# Side-chain changes in a nanobody designed against a DUF1311 protein

The target is a DUF1311 domain-containing protein from Campylobacterota.

Target sequence: MKKFLLLAIVSLAFADMKTSQIVAIDAIIQTYKSRLACLENNEANFCIDKFPLDQRSDTLAKTFAMSFPKAFYASKLQRDIKILEKQKLCFGRAVSEIEAKKCFNQF

Starting nanobody, numbered sequentially along the chain: QVQLVESGGGLVQPGGSLRLSCAASGFTFPSFYMAWFRQAPGKEREGVSWLSPDGGLTTYVDSVKDRFTISRHNANNTVYLQMNMLKPEDTAIYYCAAFTDIRDGGGIISYLYWGQGTQVTVSS

A model of the two together, with the target as the first chain:
């Protein structure tokens, strides 16, 4: 009874952790896609401010946009989306905490 | 960790050519967005040329278009700037810059790295 209940609690915590990561990755992907659409008619700084993530991430995105032309930021967003899609699939396939932790070390 | 070392600068006559190199070292390399900047005496640093990691996207500031060519040689982690038809107004310190993501303990940290610069002087 106690071992079975402990295993069930650990399994639910792991499933919740996977779901939380996938939801977070999807939110970032949608933000990046919104920024891509925004860049068609707007400057990078405006699009980052309109579709924010968090202060640290957005500061780094603006640092890139200050040093690289708009087309390069669009290219970086497209590339980062592809990486995040692969990371999402990695979490979806993981059946253990050890496997899931490997998904953070993508590429 | 990541280091950028520029070379190939020097003194050249107007109309001459130089090839700048930027050797990058550190972790595995294919994720770097690369750029050349320059700073002339009394002026602010300006972007010159930009190159995506796969080499598929390049851009130049208008004043060097059709005279300068940026390229990447992945086997030796080196970016080049071929500078042709050089003019006195091209005189500057040229800097290599790289933007990259570095993995650290399961997280991703993004950096903008700068080299120390190489002098290009175009004079009679």
């Amino acid at each position: 009874m106690k071992k079975f209940l402990l295993l069930a609690i650990v399994s639910l915590a792991f499933a919740d952790m996977k779901t939380s990561q996938i939801v977070a990755i999807d939110a970032i992907i949608q933000t990046y896609k919104s920024r891509l659409a925004c860049l068609e008619n707007n400057e990078a700084n405006f699009c980052i401010d309109k579709f924010p993530l968090d202060q640290r991430s957005d500061t780094l995105a603006k640092t890139f946009a200050m040093s690289f032309p708009k087309a390069f930021y669009a290219s970086k967003l497209q590339r980062d989306i592809k990486i995040l899609e692969k990371q999402k699939l990695c979490f979806g396939r993981a059946v253990s905490e050890i496997e899931a932790k490997k998904c953070f070390n993508q590429f | 960790q990541v280091q950028l070392v520029e070379s190939g600068g020097g003194l050249v006559q107007p109309g001459g050519s130089l090839r700048l190199s930027c050797a990058a070292s550190g972790f595995t390399f294919p994720s770097f967005y690369m750029a050349w900047f320059r700073q002339a005496p009394g002026k602010e640093r300006e972007g010159v040329s930009w190159l995506s990691p796969d080499g598929g996207l390049t851009t130049y500031v208008d004043s060097v278009k059709d005279r300068f060519t940026i390229s990447r040689h992945n086997a030796n982690n080196t970016v080049y700037l071929q500078m042709n038809m050089l003019k006195p107004e091209d005189t500057a310190i040229y800097y290599c810059a790289a933007f990259t993501d570095i993995r650290d303990g399961g997280g991703i940290i993004s950096y903008l790295y700068w080299g120390q610069g190489t002098q290009v002087t175009v004079s009679s």

All structures and binding outcomes here are computed predictions, and none has been measured experimentally.

1. With Phe99Asp and Arg103Val, both in CDR3, the nanobody is predicted to grip the target far worse than its parent, the starting design. Phe99 rests against target Phe64, Phe68 and Lys76, while Arg103 hydrogen-bonds to the backbone of target Gln106 and Phe107. The variant has no reliable pose. A carboxylate probably suits the aromatic patch poorly, although either change could be responsible.

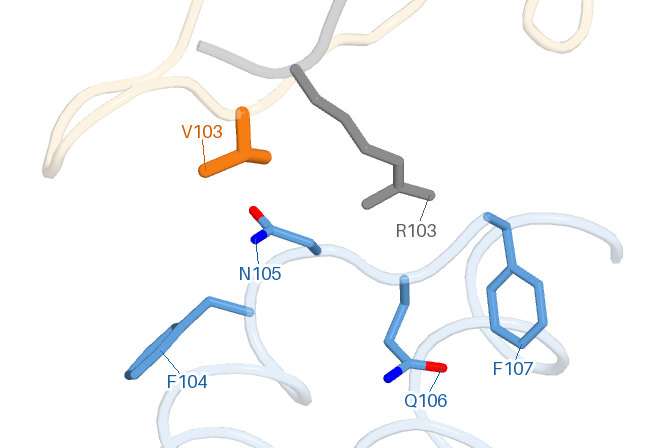
Arg103Val on the parent's pose near target Phe104 to Phe107, with the old side chain gray, the new one orange and target residues blue. Each close-up shows one of several predicted models, with close polar atoms joined by dashes; some don't hold up in repeat predictions, and the text doesn't count them.

2. The variant carrying Tyr33His in CDR1 and Leu57His in CDR2 is expected to show far weaker binding than the parent. Tyr33 lies against target Phe64, Phe68, Phe72 and Lys76 and hydrogen-bonds to the Lys76 backbone; Leu57 covers target Ala71 and Phe72. The variant cannot be placed confidently, perhaps because polar histidines match this largely nonpolar surface less well.

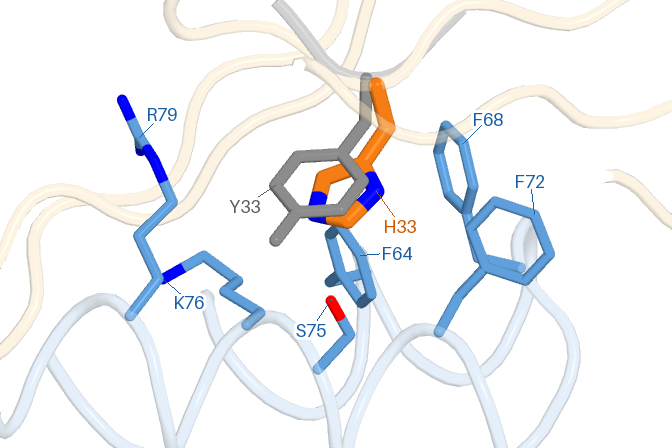
Tyr33His on the parent's pose, with target Phe64, Phe68, Phe72 and Lys76.

3. Introduced together, Tyr33Val and the CDR3 change Asp101Glu are expected to loosen binding greatly. No dependable pose emerges. Valine lacks the reach and hydroxyl of tyrosine, and glutamate retains the negative charge that Asp101 holds near target Asp80.

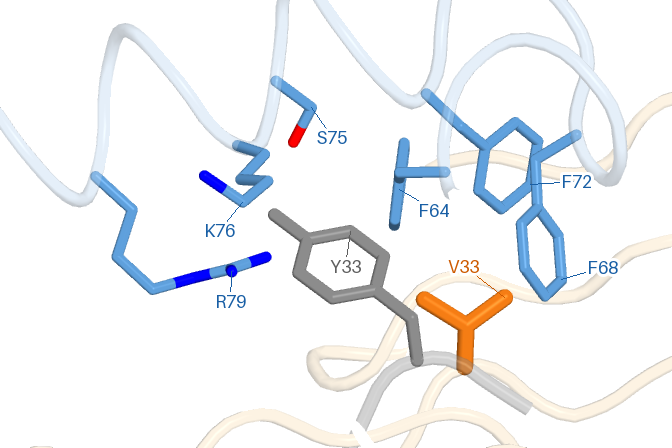
Tyr33Val with target Phe64, Phe68, Phe72 and Lys76.

4. With Leu57Arg, Phe99Met and Arg103Ile, the modelled grip is worse. The changes put a charge where leucine meets target Phe72, remove the ring beside target Phe64 and Phe68, and give up the side chain that bonds to the target's C-terminal backbone. Without a trustworthy pose, their effects cannot be separated.

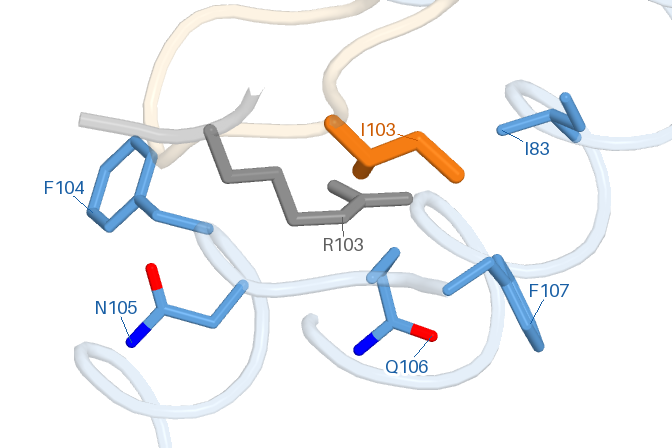
Arg103Ile on the parent's pose, near target Ile83 and Phe104 to Phe107.

5. The Asp101Leu variant is predicted to bind far more weakly. Removing the charge near target Asp80 might seem helpful, yet the variant has no credible pose. That contact does not explain the loss; the aspartate may support the shape of CDR3 or favor the nearby target Lys76.

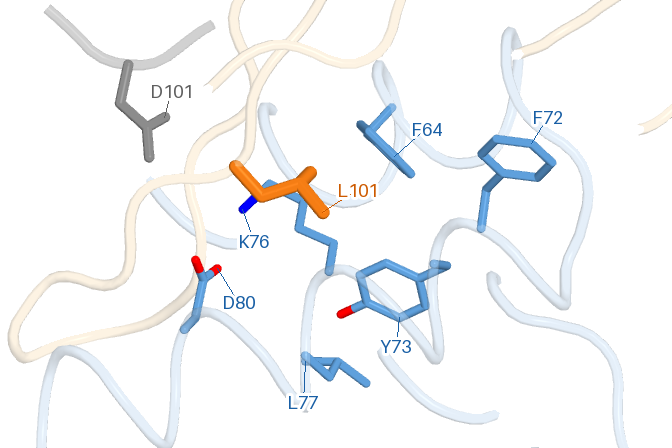
Asp101Leu on the parent's pose, near target Lys76, Leu77 and Asp80.

6. On its own, Tyr33Ser loosens predicted binding. Serine makes no lasting contact, and the nanobody shifts. Its Thr59, Phe99 and Arg103 reach target Phe72, Leu60 and Gln21, respectively, but Ala35 leaves target Phe68 and Trp50 loses its hold on target Ser67 and Pro69. The tyrosine thus appears to help seat its neighbors.

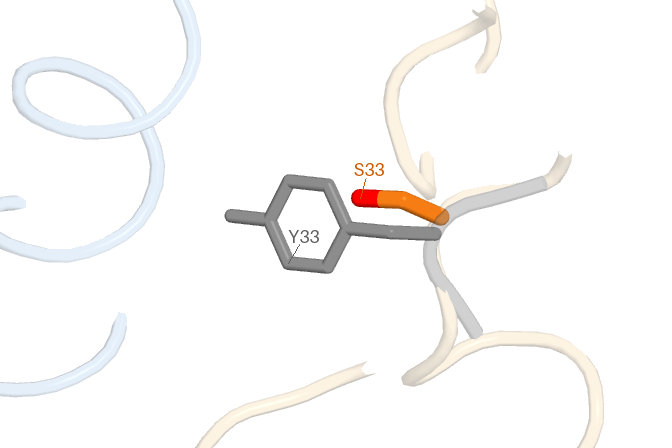
Tyr33Ser, with the parent laid onto the new pose and no target residue close enough to draw.

7. With Leu57Thr and Phe99Ile, the nanobody is expected to grip worse. Thr57 keeps target Phe72 but loses Ala71, and Ile99 keeps target Phe64 and Phe68 but loses Lys76. Elsewhere, binder Asp104 forms a salt bridge with target Arg56, and binder Ile108 meets target Asp80 and Ile83. These gains apparently do not offset the reduced packing.

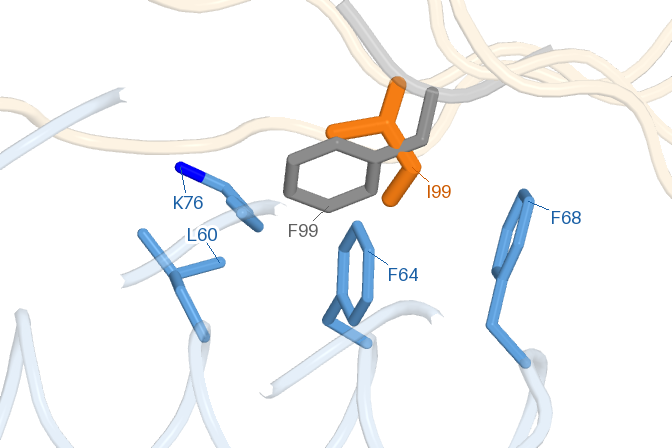
Phe99Ile with target Leu60, Phe64, Phe68 and Lys76.

8. The variant combining Tyr33Ser and Arg103Lys is predicted to show weaker binding than the parent. Lysine preserves the charge but lacks arginine's broad hydrogen-bonding group, and the pose is uncertain. Since Tyr33Ser is unfavorable alone, this says little about lysine.

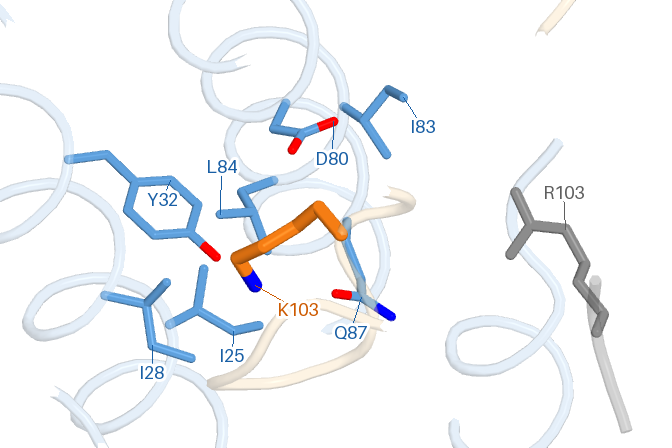
Arg103Lys on the parent's pose, near target Ile25, Ile28, Leu84 and Gln87.

9. In CDR2, Pro53Glu and Thr58Ala together leave predicted binding about the same. Pro53 only grazes target Arg79, whereas glutamate forms a salt bridge with it; alanine gives up the threonine's marginal contact with target Phe72. The pose differs, so the salt bridge cannot be judged alone. The starting design remains the parent.

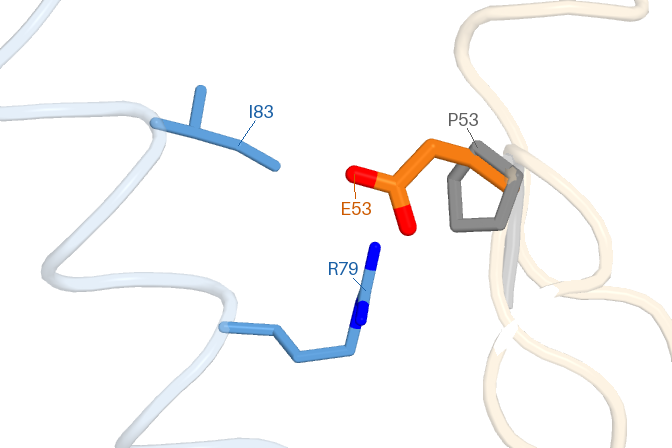
Pro53Glu near target Arg79 and Ile83, with the parent laid onto the new pose.

10. With Ile109Gly in CDR3, the nanobody is predicted to grip better. Isoleucine merely brushes target Arg56, and glycine has no persistent contact, so the contacts do not explain the gain. Glycine may let the loop adopt a more favorable shape. This design becomes the parent.

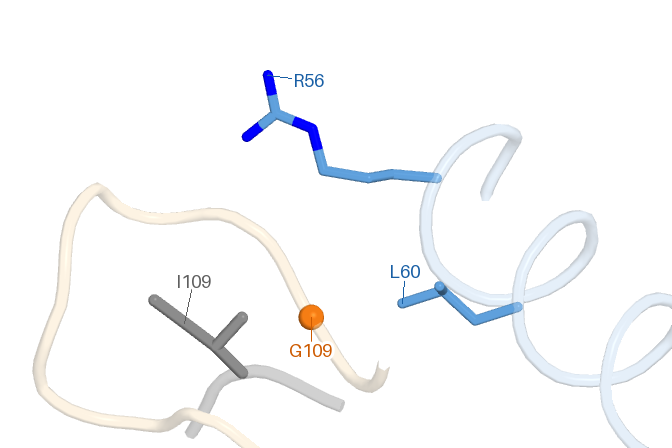
Ile109Gly near target Arg56 and Leu60.

11. The variant with Ser31Ile and Ala35Leu in CDR1 and Thr100Val in CDR3 shows weaker computed binding. Ile31 forfeits the serine's hydrogen bond to target Arg79, Leu35 reaches target Phe64 as well as Phe68, and position 100 has no steady contact either way. The pose shifts, bringing binder Ser52 and Asp54 to target Arg79. Binder Tyr33 gains a hydrogen bond to target Asp80 but leaves Phe64, Phe68 and Phe72, probably a poor exchange.

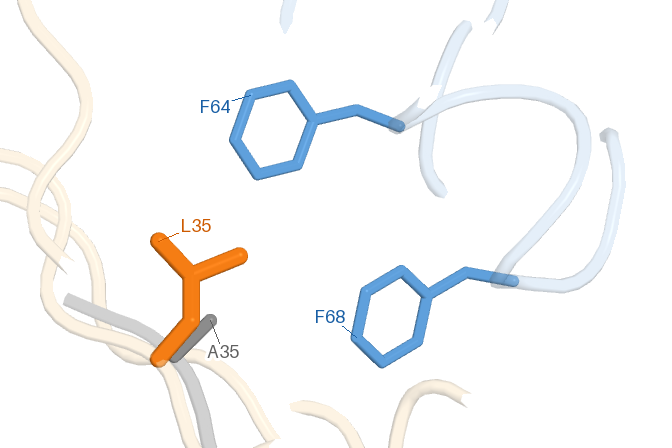
Ala35Leu near target Phe64 and Phe68, with the parent laid onto the new pose.

12. Added to the parent, Met34Trp in CDR1 with Ser110Trp and Leu112His in CDR3 greatly loosens modelled binding. Position 34 remains marginal. Trp110 lies against target Leu60, Phe64 and Lys76, far beyond the serine's reach, while His112 largely loses the leucine's contact with target Thr63. Despite a new salt bridge from binder Asp101 to target Arg79, Tyr33 loses its hydrogen bond to target Lys76 and Phe99 its packing there. Trp110 may be competing for their space.

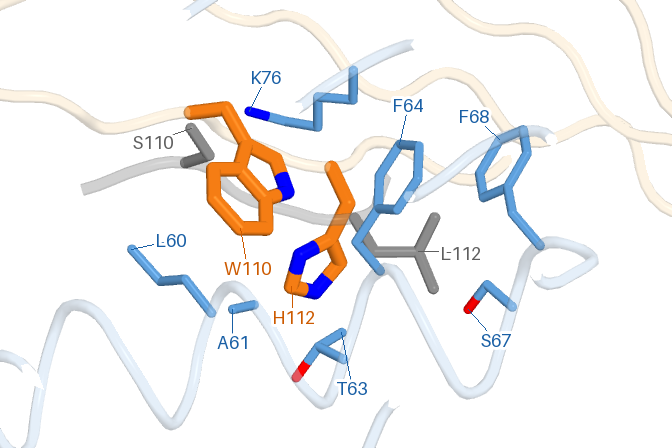
Ser110Trp and Leu112His with target Leu60, Thr63, Phe64 and Lys76.

13. With Ser31Ile, Trp50Gly in CDR2 and Gly105Leu in CDR3, the predicted grip is better. Ile31 trades the bond to target Arg79 for a light touch on Phe107, Gly50 surrenders most of the tryptophan's contact with target Ser67, Phe68, Pro69 and Phe72, and Leu105 newly meets target Gln21. The nanobody shifts: its framework Phe37 and its Thr59 take up target Phe68 from Tyr33 and Phe99, Leu57 reaches target Ser75, and Tyr33 loses its backbone hydrogen bond. Removing the bulky indole may permit this seating, though no single change can be credited. All three are carried forward in the new parent.

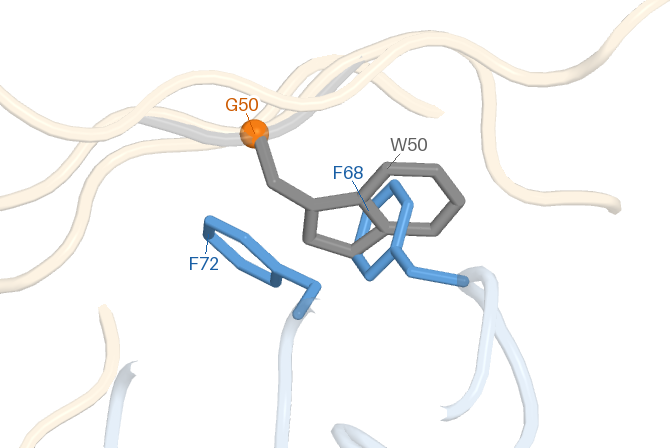
Trp50Gly near target Phe68 and Phe72, with the parent laid onto the new pose.

14. The Tyr33Leu variant is expected to bind far more weakly than this parent. Leucine meets the same target residues, Phe64, Phe72 and Lys76; elsewhere, binder Ile31 settles on target Phe107 and Leu112 leaves target Thr63. These small differences hardly explain the loss. The site seems to need tyrosine's size and shape beyond mere hydrophobicity.

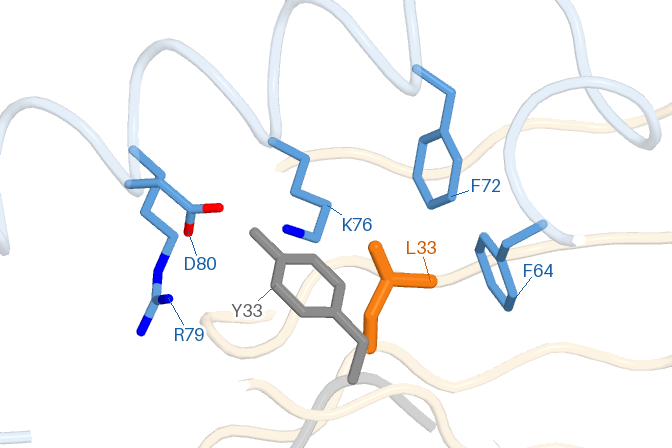
Tyr33Leu with target Phe64, Phe72, Lys76 and Arg79.

15. Together, Pro53Ala and Phe99Leu are expected to loosen binding sharply. Pro53 now rests on target Arg79, which alanine scarcely reaches. Leu99 retains target Phe64 and Lys76 but loses the phenylalanine's contacts with Leu60 and Ala61. Binder Tyr111 gains target Arg56, while Ser110 leaves target Ser57. Both smaller side chains probably leave space unfilled.

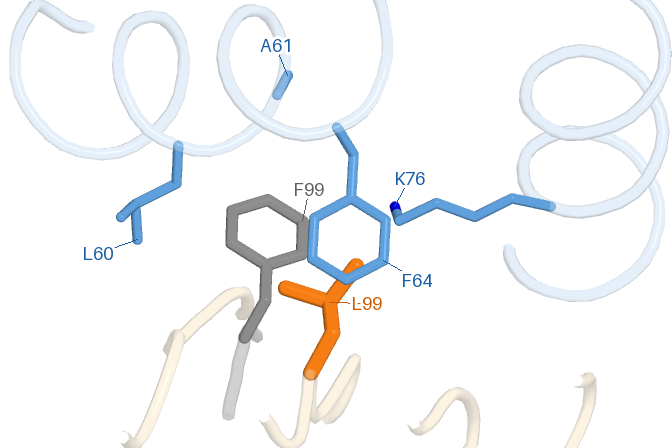
Phe99Leu with target Leu60, Ala61, Phe64 and Lys76.

16. With Phe99Trp, Arg103Ser and Leu112Pro, the modelled grip is far worse, and no pose is reliable. Serine removes a positive charge that now lies near target Arg79. However, tryptophan may overfill the site of Phe99, and proline constrains the backbone while removing the leucine that covers target Leu60 and Thr63.

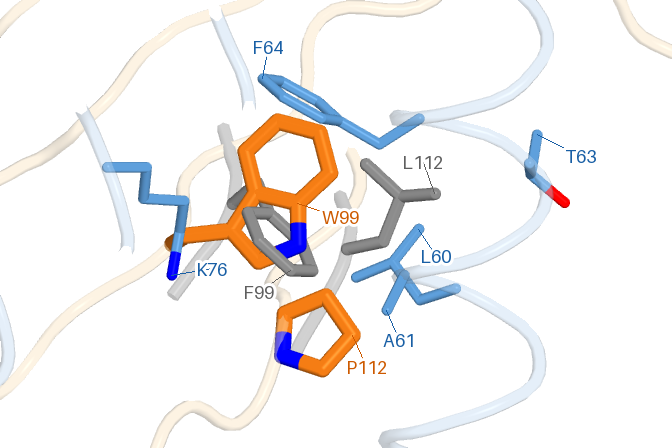
Phe99Trp and Leu112Pro with target Leu60, Thr63, Phe64 and Lys76.

17. The variant with Tyr33Ile, Gly50Leu and the CDR3 change Tyr111Lys is predicted to show far weaker binding. It removes the ring at position 33, restores bulk beside target Phe68 and Phe72, and puts a positive charge where Tyr111 skims target Arg56. Any of these could contribute, and the pose is too uncertain to distinguish them.

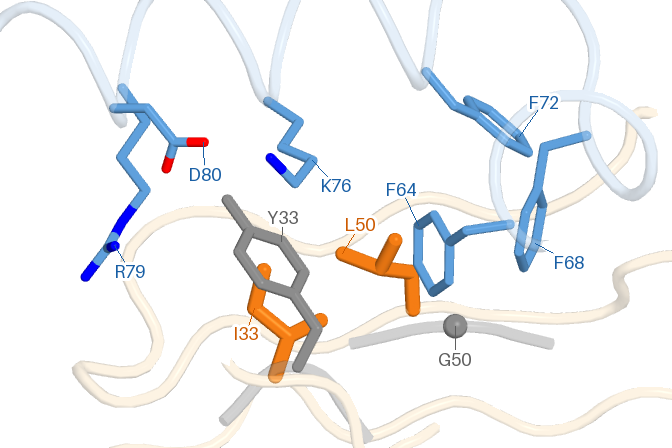
Tyr33Ile and Gly50Leu with target Phe64, Phe68, Phe72 and Lys76.

18. Introduced into the parent, Leu57Ala and Arg103Leu greatly tighten predicted binding. Ala57 keeps only faint contact with target Phe72 and Ser75, which the leucine covers. Leu103 replaces a charge near target Arg79 with packing against target Ile25, Leu84, Gln87 and Phe104, and binder Asp101 gains a backbone hydrogen bond to target Gln106. Filling this mostly nonpolar pocket is the likelier cause, although neither change is tested alone. Valine and isoleucine at 103 fare poorly, but with other companion changes and an earlier parent. Both changes are kept.

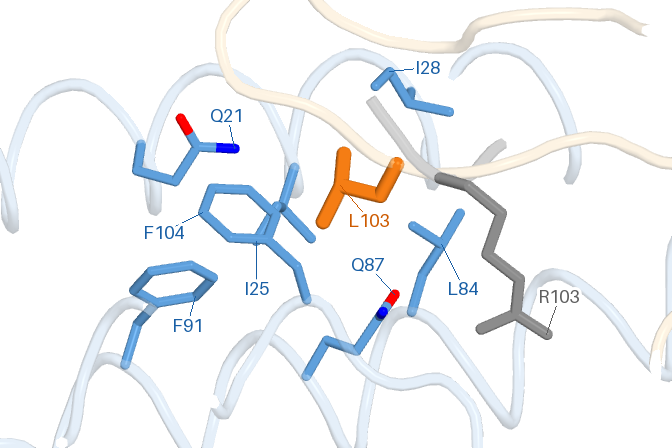
Arg103Leu with target Ile25, Leu84, Gln87 and Phe104.

Design 18 is the best overall, with a confidently modelled interface and far stronger predicted binding than the starting design. It carries Ser31Ile, Trp50Gly, Leu57Ala, Arg103Leu, Gly105Leu and Ile109Gly.

Final sequence: QVQLVESGGGLVQPGGSLRLSCAASGFTFPIFYMAWFRQAPGKEREGVSGLSPDGGATTYVDSVKDRFTISRHNANNTVYLQMNMLKPEDTAIYYCAAFTDILDLGGIGSYLYWGQGTQVTVSS

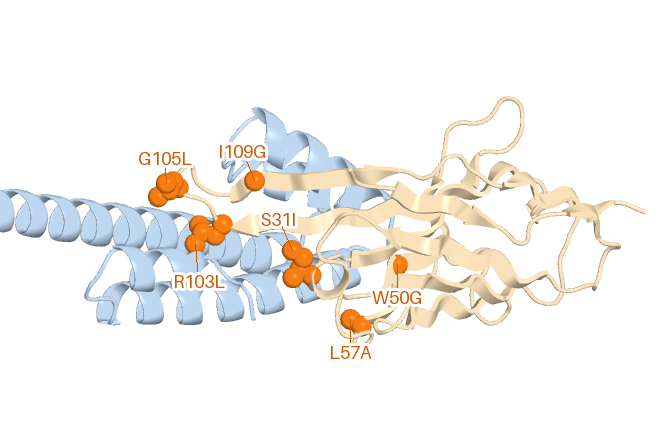
The final complex, with the target pale blue, the nanobody pale orange and side chains that differ from the start as orange spheres.

The predictions favor a binder that covers two largely nonpolar regions of the target. The first, around target Leu60, Phe64, Phe68, Phe72 and Lys76, is held by binder Tyr33 and Phe99, supported by Ala35, Phe37, Thr59 and Leu112. Every design replacing Tyr33 or Phe99 fares worse, although only position 33 is tested alone. The second, around target Ile25, Ile28, Leu84, Phe104 and Phe107, favors aliphatic side chains: binder Leu103 in the pocket, with Ile31, Leu105 and Ile108 nearby.

The predictions also favor keeping binder Asp101, which in the final model forms a salt bridge with target Lys76 despite lying near Asp80, and Pro53 against target Arg79. Glycine suits binder position 109, and small residues at 50 and 57 accompany gains. The changes to avoid are loss of the rings at 33 and 99 and, less certainly, added bulk at 35 or 110 and a positive charge at 103. New salt bridges appear to be no substitute for packing against the target's phenylalanines.